Mutations in a minibinder against an Opitutae DUF4174 domain-containing protein

The surface that the binder covers on this DUF4174 domain-containing protein from Opitutae combines a helical face, neighbouring strands and a loop, with hydrophobic side chains lying among charged ones. All structures and effects here are computed: each verdict rests on a model's prediction of the interface, not on an assay.

Target sequence: MKRLFVGAMFGLSFQVVADTRVLLEDLRWGNRLLILDSRPDSERYVGRILELAPAEDVHERRLLVFLVQENGVVEFTASGRLRSSFLSEEGLLDKLGGSDVALVGLDGEVKSRYLASDFSWTDLFSRIDAMLMRQREIWRSARGR

Starting binder, 68 residues: SSEVIVKILSVPEDMSLKQFMKITAFQKKKKFDPKNPKDLKDLKKFLKKVFPEISEKKLDEIIEKVKQ

The predicted pose of the binder on its target:
């Protein structure tokens, strides 16, 4: 069994090569994914999207944000920083399916795809909040009074 | 096409969105060639401006990764 991890020590990344299909499965039922195509000629809209990212709303919905680059994957973290990821660009490109942006639900399935011109955080959150699993999260939270 | 972001992130732990956008713009400005010593020299100078606290050792590690 292979595990994705990022080993960093003294500013070095010490990485164990892992099967990235397994690592996508490790995110299921824990996080929703937002995948941005950030390959050449796409980066202008990526910067605009990320500048507007409402960190608390993203975190509340357990949303992880990944940028697909030509030779790897970059995570846009909750603190607004970017770091390397071991996720396979091939696996994320499959989720993108030729679109600029893809939303992956907790079950690992694509729920929405966008052209960059159609994307907004408001529309994304409306789509997430309409999901049954999201409504259950809200219900559980409200029961805590 | 040469994609520098992932190779830079392999040495420093992370970067700001502002740093990310500056590096992306640098790549776009002209066709960066990692096999061209002048382009590598220009990249090193640029990265020292983007990461003013970066050590010369880390800069050299990044340049070596970009060459690969």
């Amino acid at each position: 069994m292979k595990r994705l991890f990022v080993g960093a020590m003294f500013g070095l990344s010490f990485q164990v090569v892992a099967d990235t299909r397994v690592l996508l499965e490790d995110l299921r039922w824990g996080n929703r994914l937002l995948i941005l195509d950030s390959r050449p000629d796409s980066e202008r809209y990526v910067g605009r999207i990320l500048e507007l990212a409402p960190a608390e709303d993203v975190h509340e919905r357990r949303l992880l944000v990944f940028l697909v680059q030509e030779n790897g994957v970059v995570e846009f973290t909750a603190s607004g920083r970017l770091r390397s990821s071991f996720l396979s660009e091939e696996g994320l490109l499959d989720k993108l399916g030729g679109s600029d942006v893809a939303l992956v639900g907790l079950d690992g399935e694509v729920k929405s795809r966008y052209l960059a011109s159609d994307f907004s955080w408001t529309d994304l959150f409306s789509r997430i909040d309409a999901m049954l699993m999201r409504q259950r999260e809200i219900w559980r939270s409200a029961r805590g009074r | 096409s040469s994609e520098v972001i992932v190779k830079i992130l392999s040495v420093p732990e992370d970067m700001s969105l502002k740093q990310f956008m500056k590096i992306t713009a640098f790549q776009k400005k002209k066709k960066f060639d990692p096999k061209n010593p002048k382009d590598l020299k220009d990249l090193k100078k640029f990265l020292k401006k983007v990461f003013p606290e970066i050590s010369e050792k880390k800069l050299d590690e990044i340049i070596e990764k970009v060459k690969q």

At the start, the binder's N-terminal loop and first helix lie along the target's Gln69, Glu70, Gly72, Val74, Arg83 and Ser84. The next loop runs beside target Arg81 and Leu82, and the second helix covers target Glu43, Gly47, Leu50, Glu51, Leu67 and Leu82. All mutations are in the binder, and each variant is made from, and compared with, the best design so far.

Val11His with Thr24Lys causes a large predicted loss. Val11, in the first helix, has no stable target contact, while Thr24, in the second, rests against target Glu43. A lysine might seem to suit that acid, but the model cannot place this variant with confidence. Neither mutation can be blamed separately, and both are dropped.

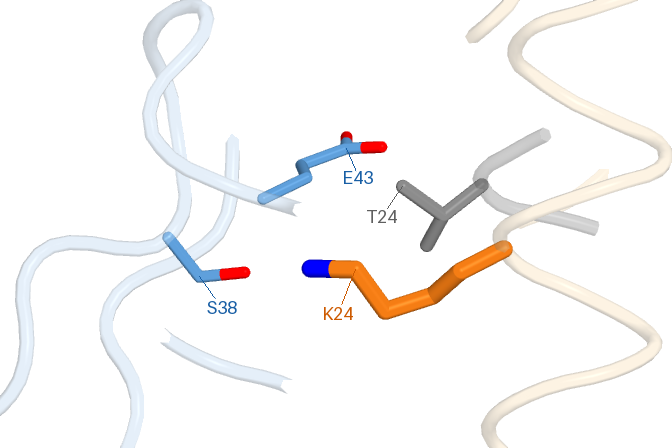
Thr24Lys near target Ser38 and Glu43, with the old side chain in gray, the new one in orange and target residues in blue. In every panel, a dashed line is a polar contact in that particular model; the text follows the consensus of the predictions, so the two can differ.

With Met15Arg, predicted affinity decreases sharply. Met15 lies in the loop between the first two helices and forms a backbone-to-backbone hydrogen bond with target Leu82. The variant has no reliable binding position, so the cause can only be inferred: arginine may bring unwelcome positive charge near target Arg81 and Arg83. Methionine stays.

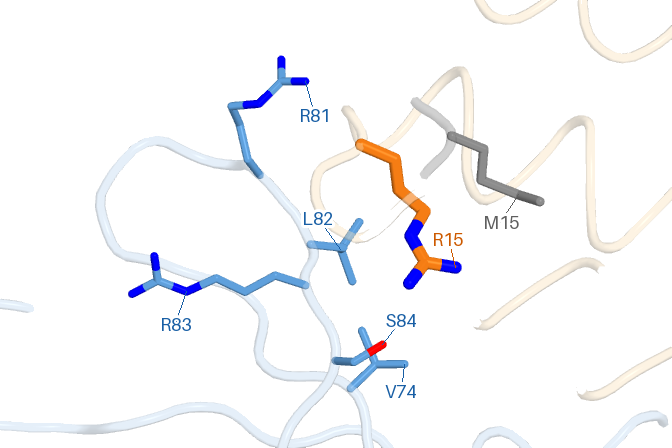
Met15Arg beside target Val74, Arg81, Leu82, Arg83 and Ser84.

Glu3Ser makes the binder more likely to bind, by the model. Glu3, in the N-terminal loop, touches target Gln69 and Glu70 and hydrogen-bonds to the Glu70 backbone, but also puts two negative charges close together. Serine keeps both neighbours, hydrogen-bonds to Gln69 and pairs its backbone with that of Glu70. Relief of the repulsion and the added bond probably both help. This becomes the best design so far.

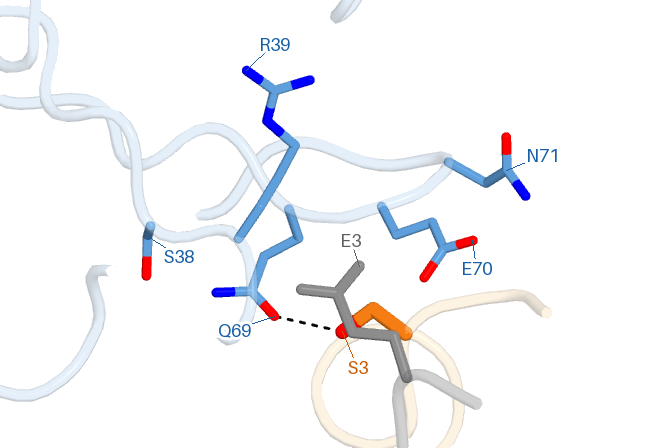
Glu3Ser beside target Gln69, Glu70 and Asn71.

Lys28Arg leaves predicted affinity essentially unchanged. In the best design so far, Lys28 on the second helix forms a salt bridge with target Glu43 while lying near the like charge of target Arg44. Arginine keeps the bridge and is no longer close to Arg44. Either basic side chain appears to serve, and lysine is retained.

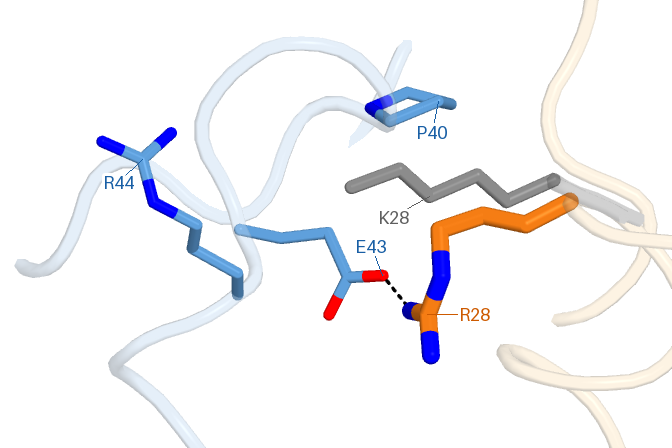
Lys28Arg near target Pro40, Glu43 and Arg44.

Combining Leu9Ile and Phe20Ala makes binding much less likely, by the model. Leu9, in the first helix, lies against target Val74, Arg83 and Ser84, and Phe20, in the second, against target Leu67 and Leu82. No dependable complex emerges for the variant. Removing the ring and moving the branch point of the leucine could each spoil hydrophobic packing, but their shares are unknown. Neither is kept.

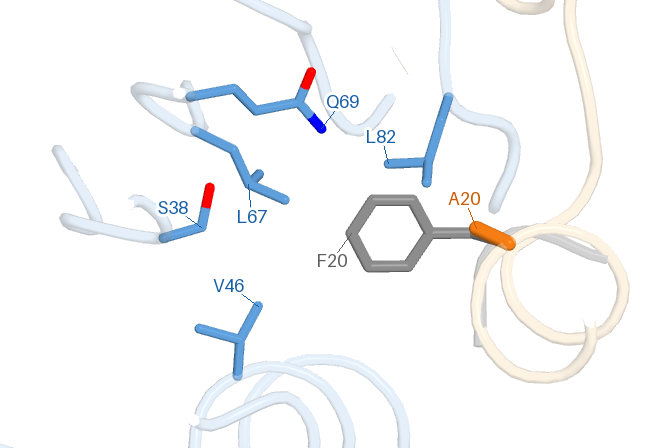
Phe20Ala among target Val46, Leu67, Gln69 and Leu82.

Ser16Thr together with Leu17Val gives a predicted gain. Binder loop position 16 only grazes target Arg81 and Leu82, before and after. In the second helix, Leu17 contacts target Leu50, Glu51 and Leu82, whereas Val17 contacts Leu50 and Phe76. Binder Met15 now also rests on target Leu82, and binder Ser3 and Val6 reach target Asn71. The shorter hydrophobic side chain may let the binder settle more closely, although this pair alone cannot establish that. Both mutations are carried forward.

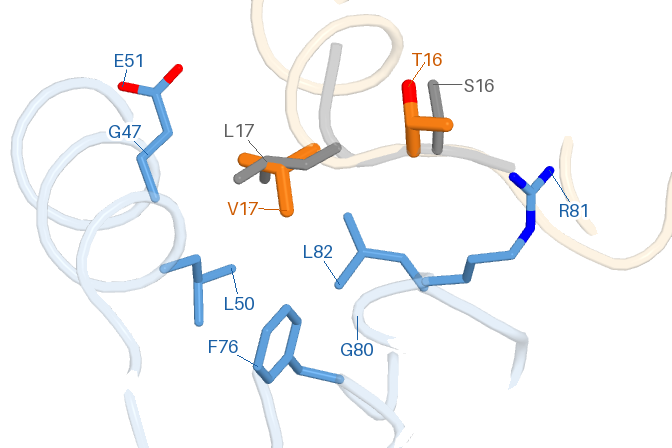
Leu17Val and Ser16Thr near target Leu50, Glu51, Phe76, Arg81 and Leu82.

The reversion Thr16Ser has no appreciable effect on predicted affinity. Serine, like threonine, makes only marginal contact with target Arg81 and Leu82, and binder Lys28 regains its intermittent salt bridge with target Glu43. Because Val17 is still present, the preceding gain can be attributed mainly to Leu17Val. Thr16 remains in the best design so far.

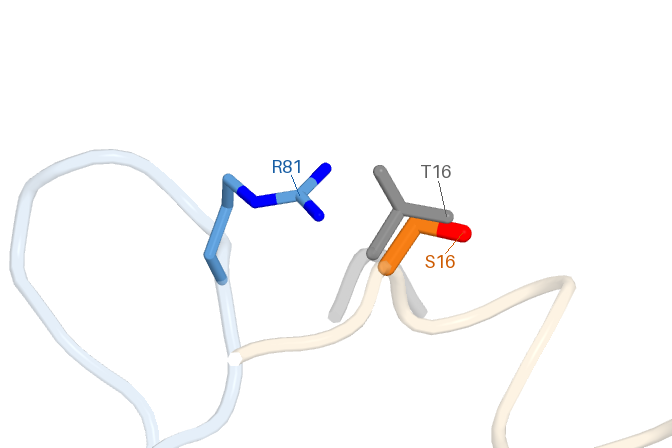
Thr16Ser beside target Arg81.

A large predicted loss follows Phe20Ile. By now the phenylalanine sits against target Val46, Leu67 and Leu82, and with isoleucine the model finds no convincing placement. Hydrophobicity alone is evidently not enough here. The patch probably needs the reach and flat face of the ring, which would also fit the earlier variant containing alanine. Phe20 is kept.

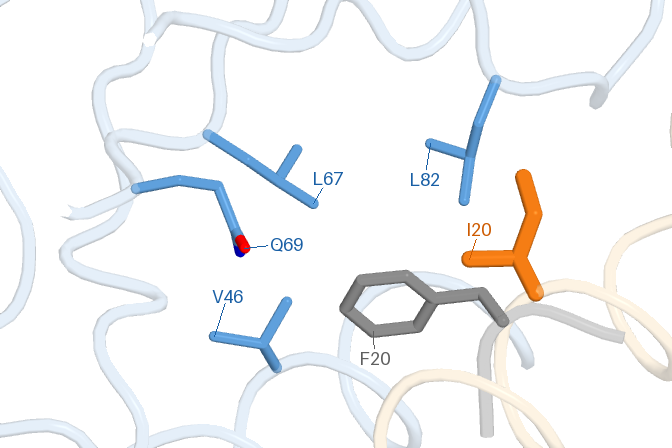
Phe20Ile, superimposed on the earlier design's pose, with target Val46, Leu67, Gln69 and Leu82.

Asp14Ser is about as likely to bind as the best design so far, by the model. Asp14, in the connecting loop, touches target Arg81 and Arg83 and forms a salt bridge with Arg81. Serine loses Arg83 but hydrogen-bonds to Arg81, and the bridge from binder Lys28 to target Glu43 reappears. A neutral polar partner seems adequate for this arginine, but offers no advantage, so aspartate stays.

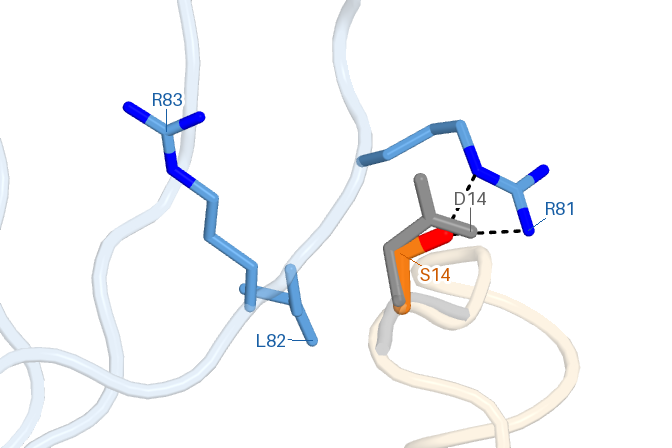
Asp14Ser beside target Arg81, Leu82 and Arg83.

Predicted affinity decreases greatly with Ser3Lys and Val17Leu. Lys3 keeps a backbone hydrogen bond to target Asn71 and leans on that residue, but loses the serine's bond and packing with target Gln69. Leu17 returns to target Leu50, Glu51 and Leu82, giving up Phe76. Binder Met15, Phe20 and Met21 also lose packing with target Leu82, Val46 and Glu51, respectively. This is consistent with leucine holding the second helix away, though the lysine may contribute too. The pair is discarded.

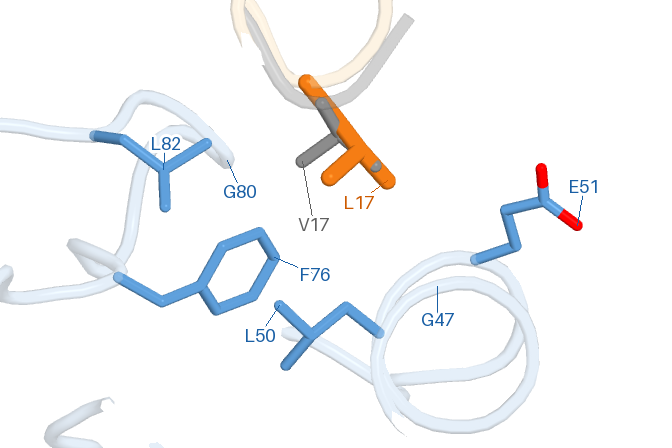
Val17Leu near target Leu50, Glu51, Phe76 and Leu82.

Leu9Val produces a large predicted loss. Valine still touches target Arg83 and Ser84 but no longer reaches Val74, and binder Ser3 and Val6 lose their contacts with target Asn71. The length of leucine, and perhaps its better fit in a helix than a beta-branched residue, seems to seat the first helix on the strands. Leu9 is retained.

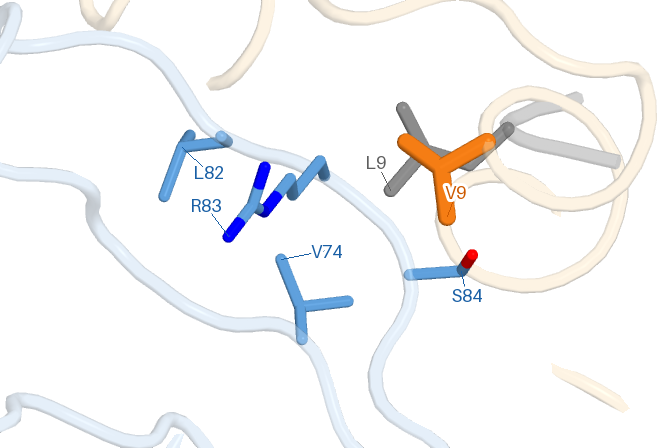
Leu9Val beside target Val74, Leu82, Arg83 and Ser84.

The model rates Val17Ile with Gln19Leu as far less likely to bind. Val17 nestles against target Leu50 and Phe76, while Gln19, also in the second helix, only brushes target Arg81. The variant's position on the target is uncertain. An extra carbon at position 17 may crowd the site, but the loss of polar Gln19 could matter as well. Neither mutation is adopted.

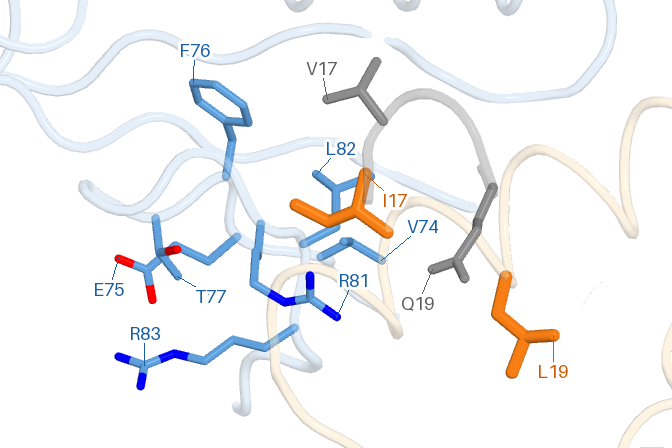
Val17Ile and Gln19Leu, superimposed on the earlier design's pose, with target Val74, Phe76, Arg81 and Leu82.

For Ser3Gly with Lys7Arg, predicted affinity decreases markedly. Glycine holds none of the serine's contacts with target Gln69 and Asn71. In the first helix, Lys7 skims target Asn71, and arginine only skims Asn71, Gly72 and Ser84. The binder shifts, and its Val6 leaves target Gln69, Asn71 and Gly72. A backbone hydrogen bond from binder Asp14 to target Arg81 and the bridge from binder Lys28 to target Glu43 do not compensate. A loosened N-terminus is a plausible cause, though the two mutations are not separated. Both are dropped.

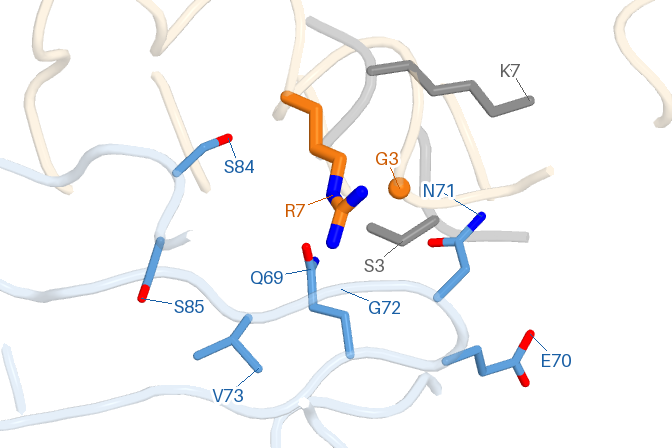
Ser3Gly and Lys7Arg near target Gln69, Glu70, Asn71, Gly72 and Ser84.

Predicted affinity increases with Pro12Asn. Neither residue at this binder loop position has a lasting target contact, so the effect appears indirect. Binder Ile5 gains packing on target Gln69 and binder Leu9 a backbone hydrogen bond to target Ser84, while binder Ser3 and Val6 release target Asn71. Removing proline's backbone constraint may let the first helix adjust. This variant becomes the best design so far.

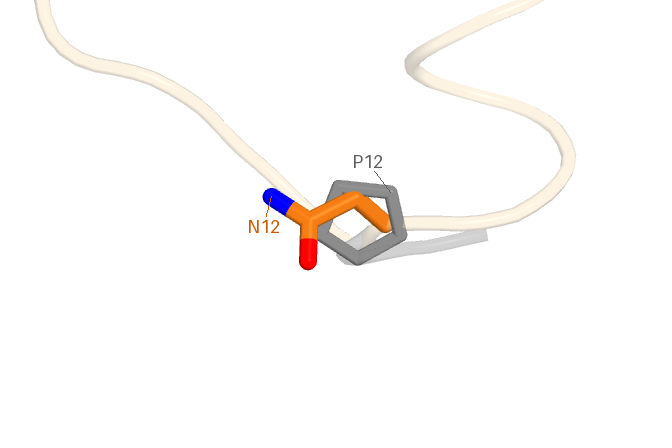
Pro12Asn, with no target residue close enough to be drawn.

In this new background, Asp14Ser brings neither a predicted gain nor a loss. The salt bridge with target Arg81 again becomes a hydrogen bond, and binder Leu9 loses its backbone bond to target Ser84. The negative charge again appears dispensable, and Asp14 stays.

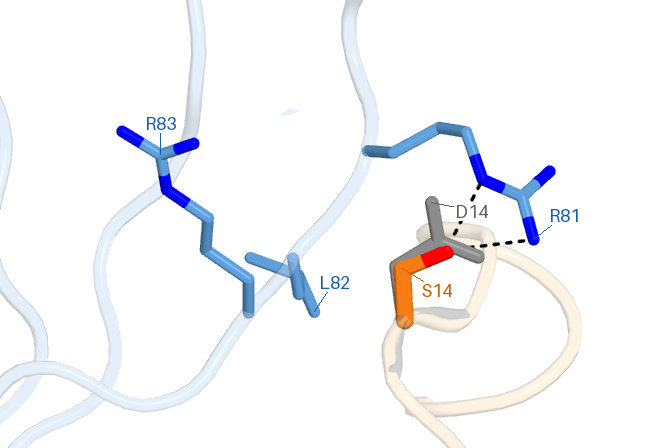
Asp14Ser in the Asn12 background, beside target Arg81, Leu82 and Arg83.

Ala25Ser with Glu53Asp leaves predicted affinity about level. Binder position 25, in the second helix, and position 53, in a later loop, make no persistent target contact before or after, which probably explains why these conservative changes matter little. They are not carried forward.

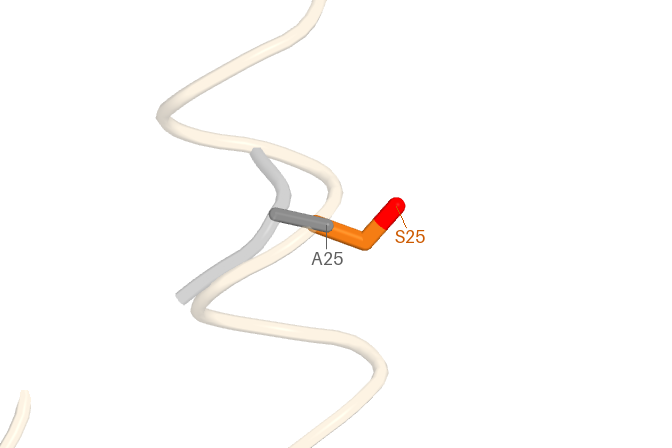
Ala25Ser, with no target residue close enough to be drawn.

The best design overall carries Glu3Ser, Pro12Asn, Ser16Thr and Leu17Val. Its interface is modelled with confidence, and it shows a large predicted gain over the start.

Final binder: SSSVIVKILSVNEDMTVKQFMKITAFQKKKKFDPKNPKDLKDLKKFLKKVFPEISEKKLDEIIEKVKQ

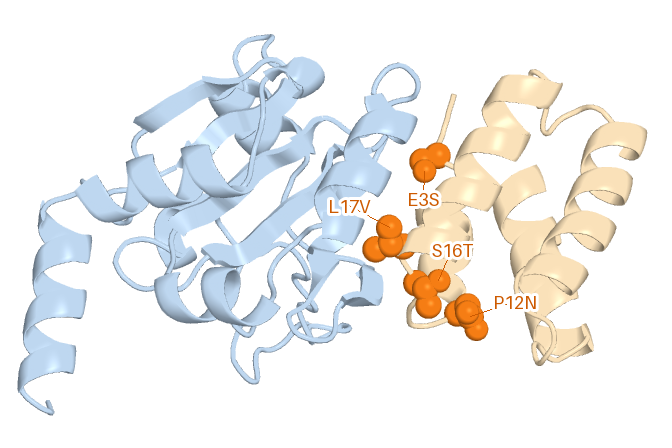
The final complex, with the target in pale blue, the binder in pale orange and side chains that differ from the start as orange spheres.

For this target, the predictions favor closely fitted hydrophobic side chains: the ring of binder Phe20 on target Val46, Leu67 and Leu82, a compact Val17 against target Leu50 and Phe76, and Leu9 reaching target Val74. Binder Met15 adds packing and a backbone hydrogen bond at target Leu82. Around this core, they favor a small, neutral hydrogen-bonding residue at binder position 3 for target Gln69, and asparagine over proline at position 12. Aspartate or serine at position 14 suits target Arg81, and lysine or arginine at position 28 suits target Glu43. The predictions argue against an acid beside target Glu70, arginine at binder position 15, smaller side chains at positions 9 and 20, and, less certainly, anything larger than valine at position 17.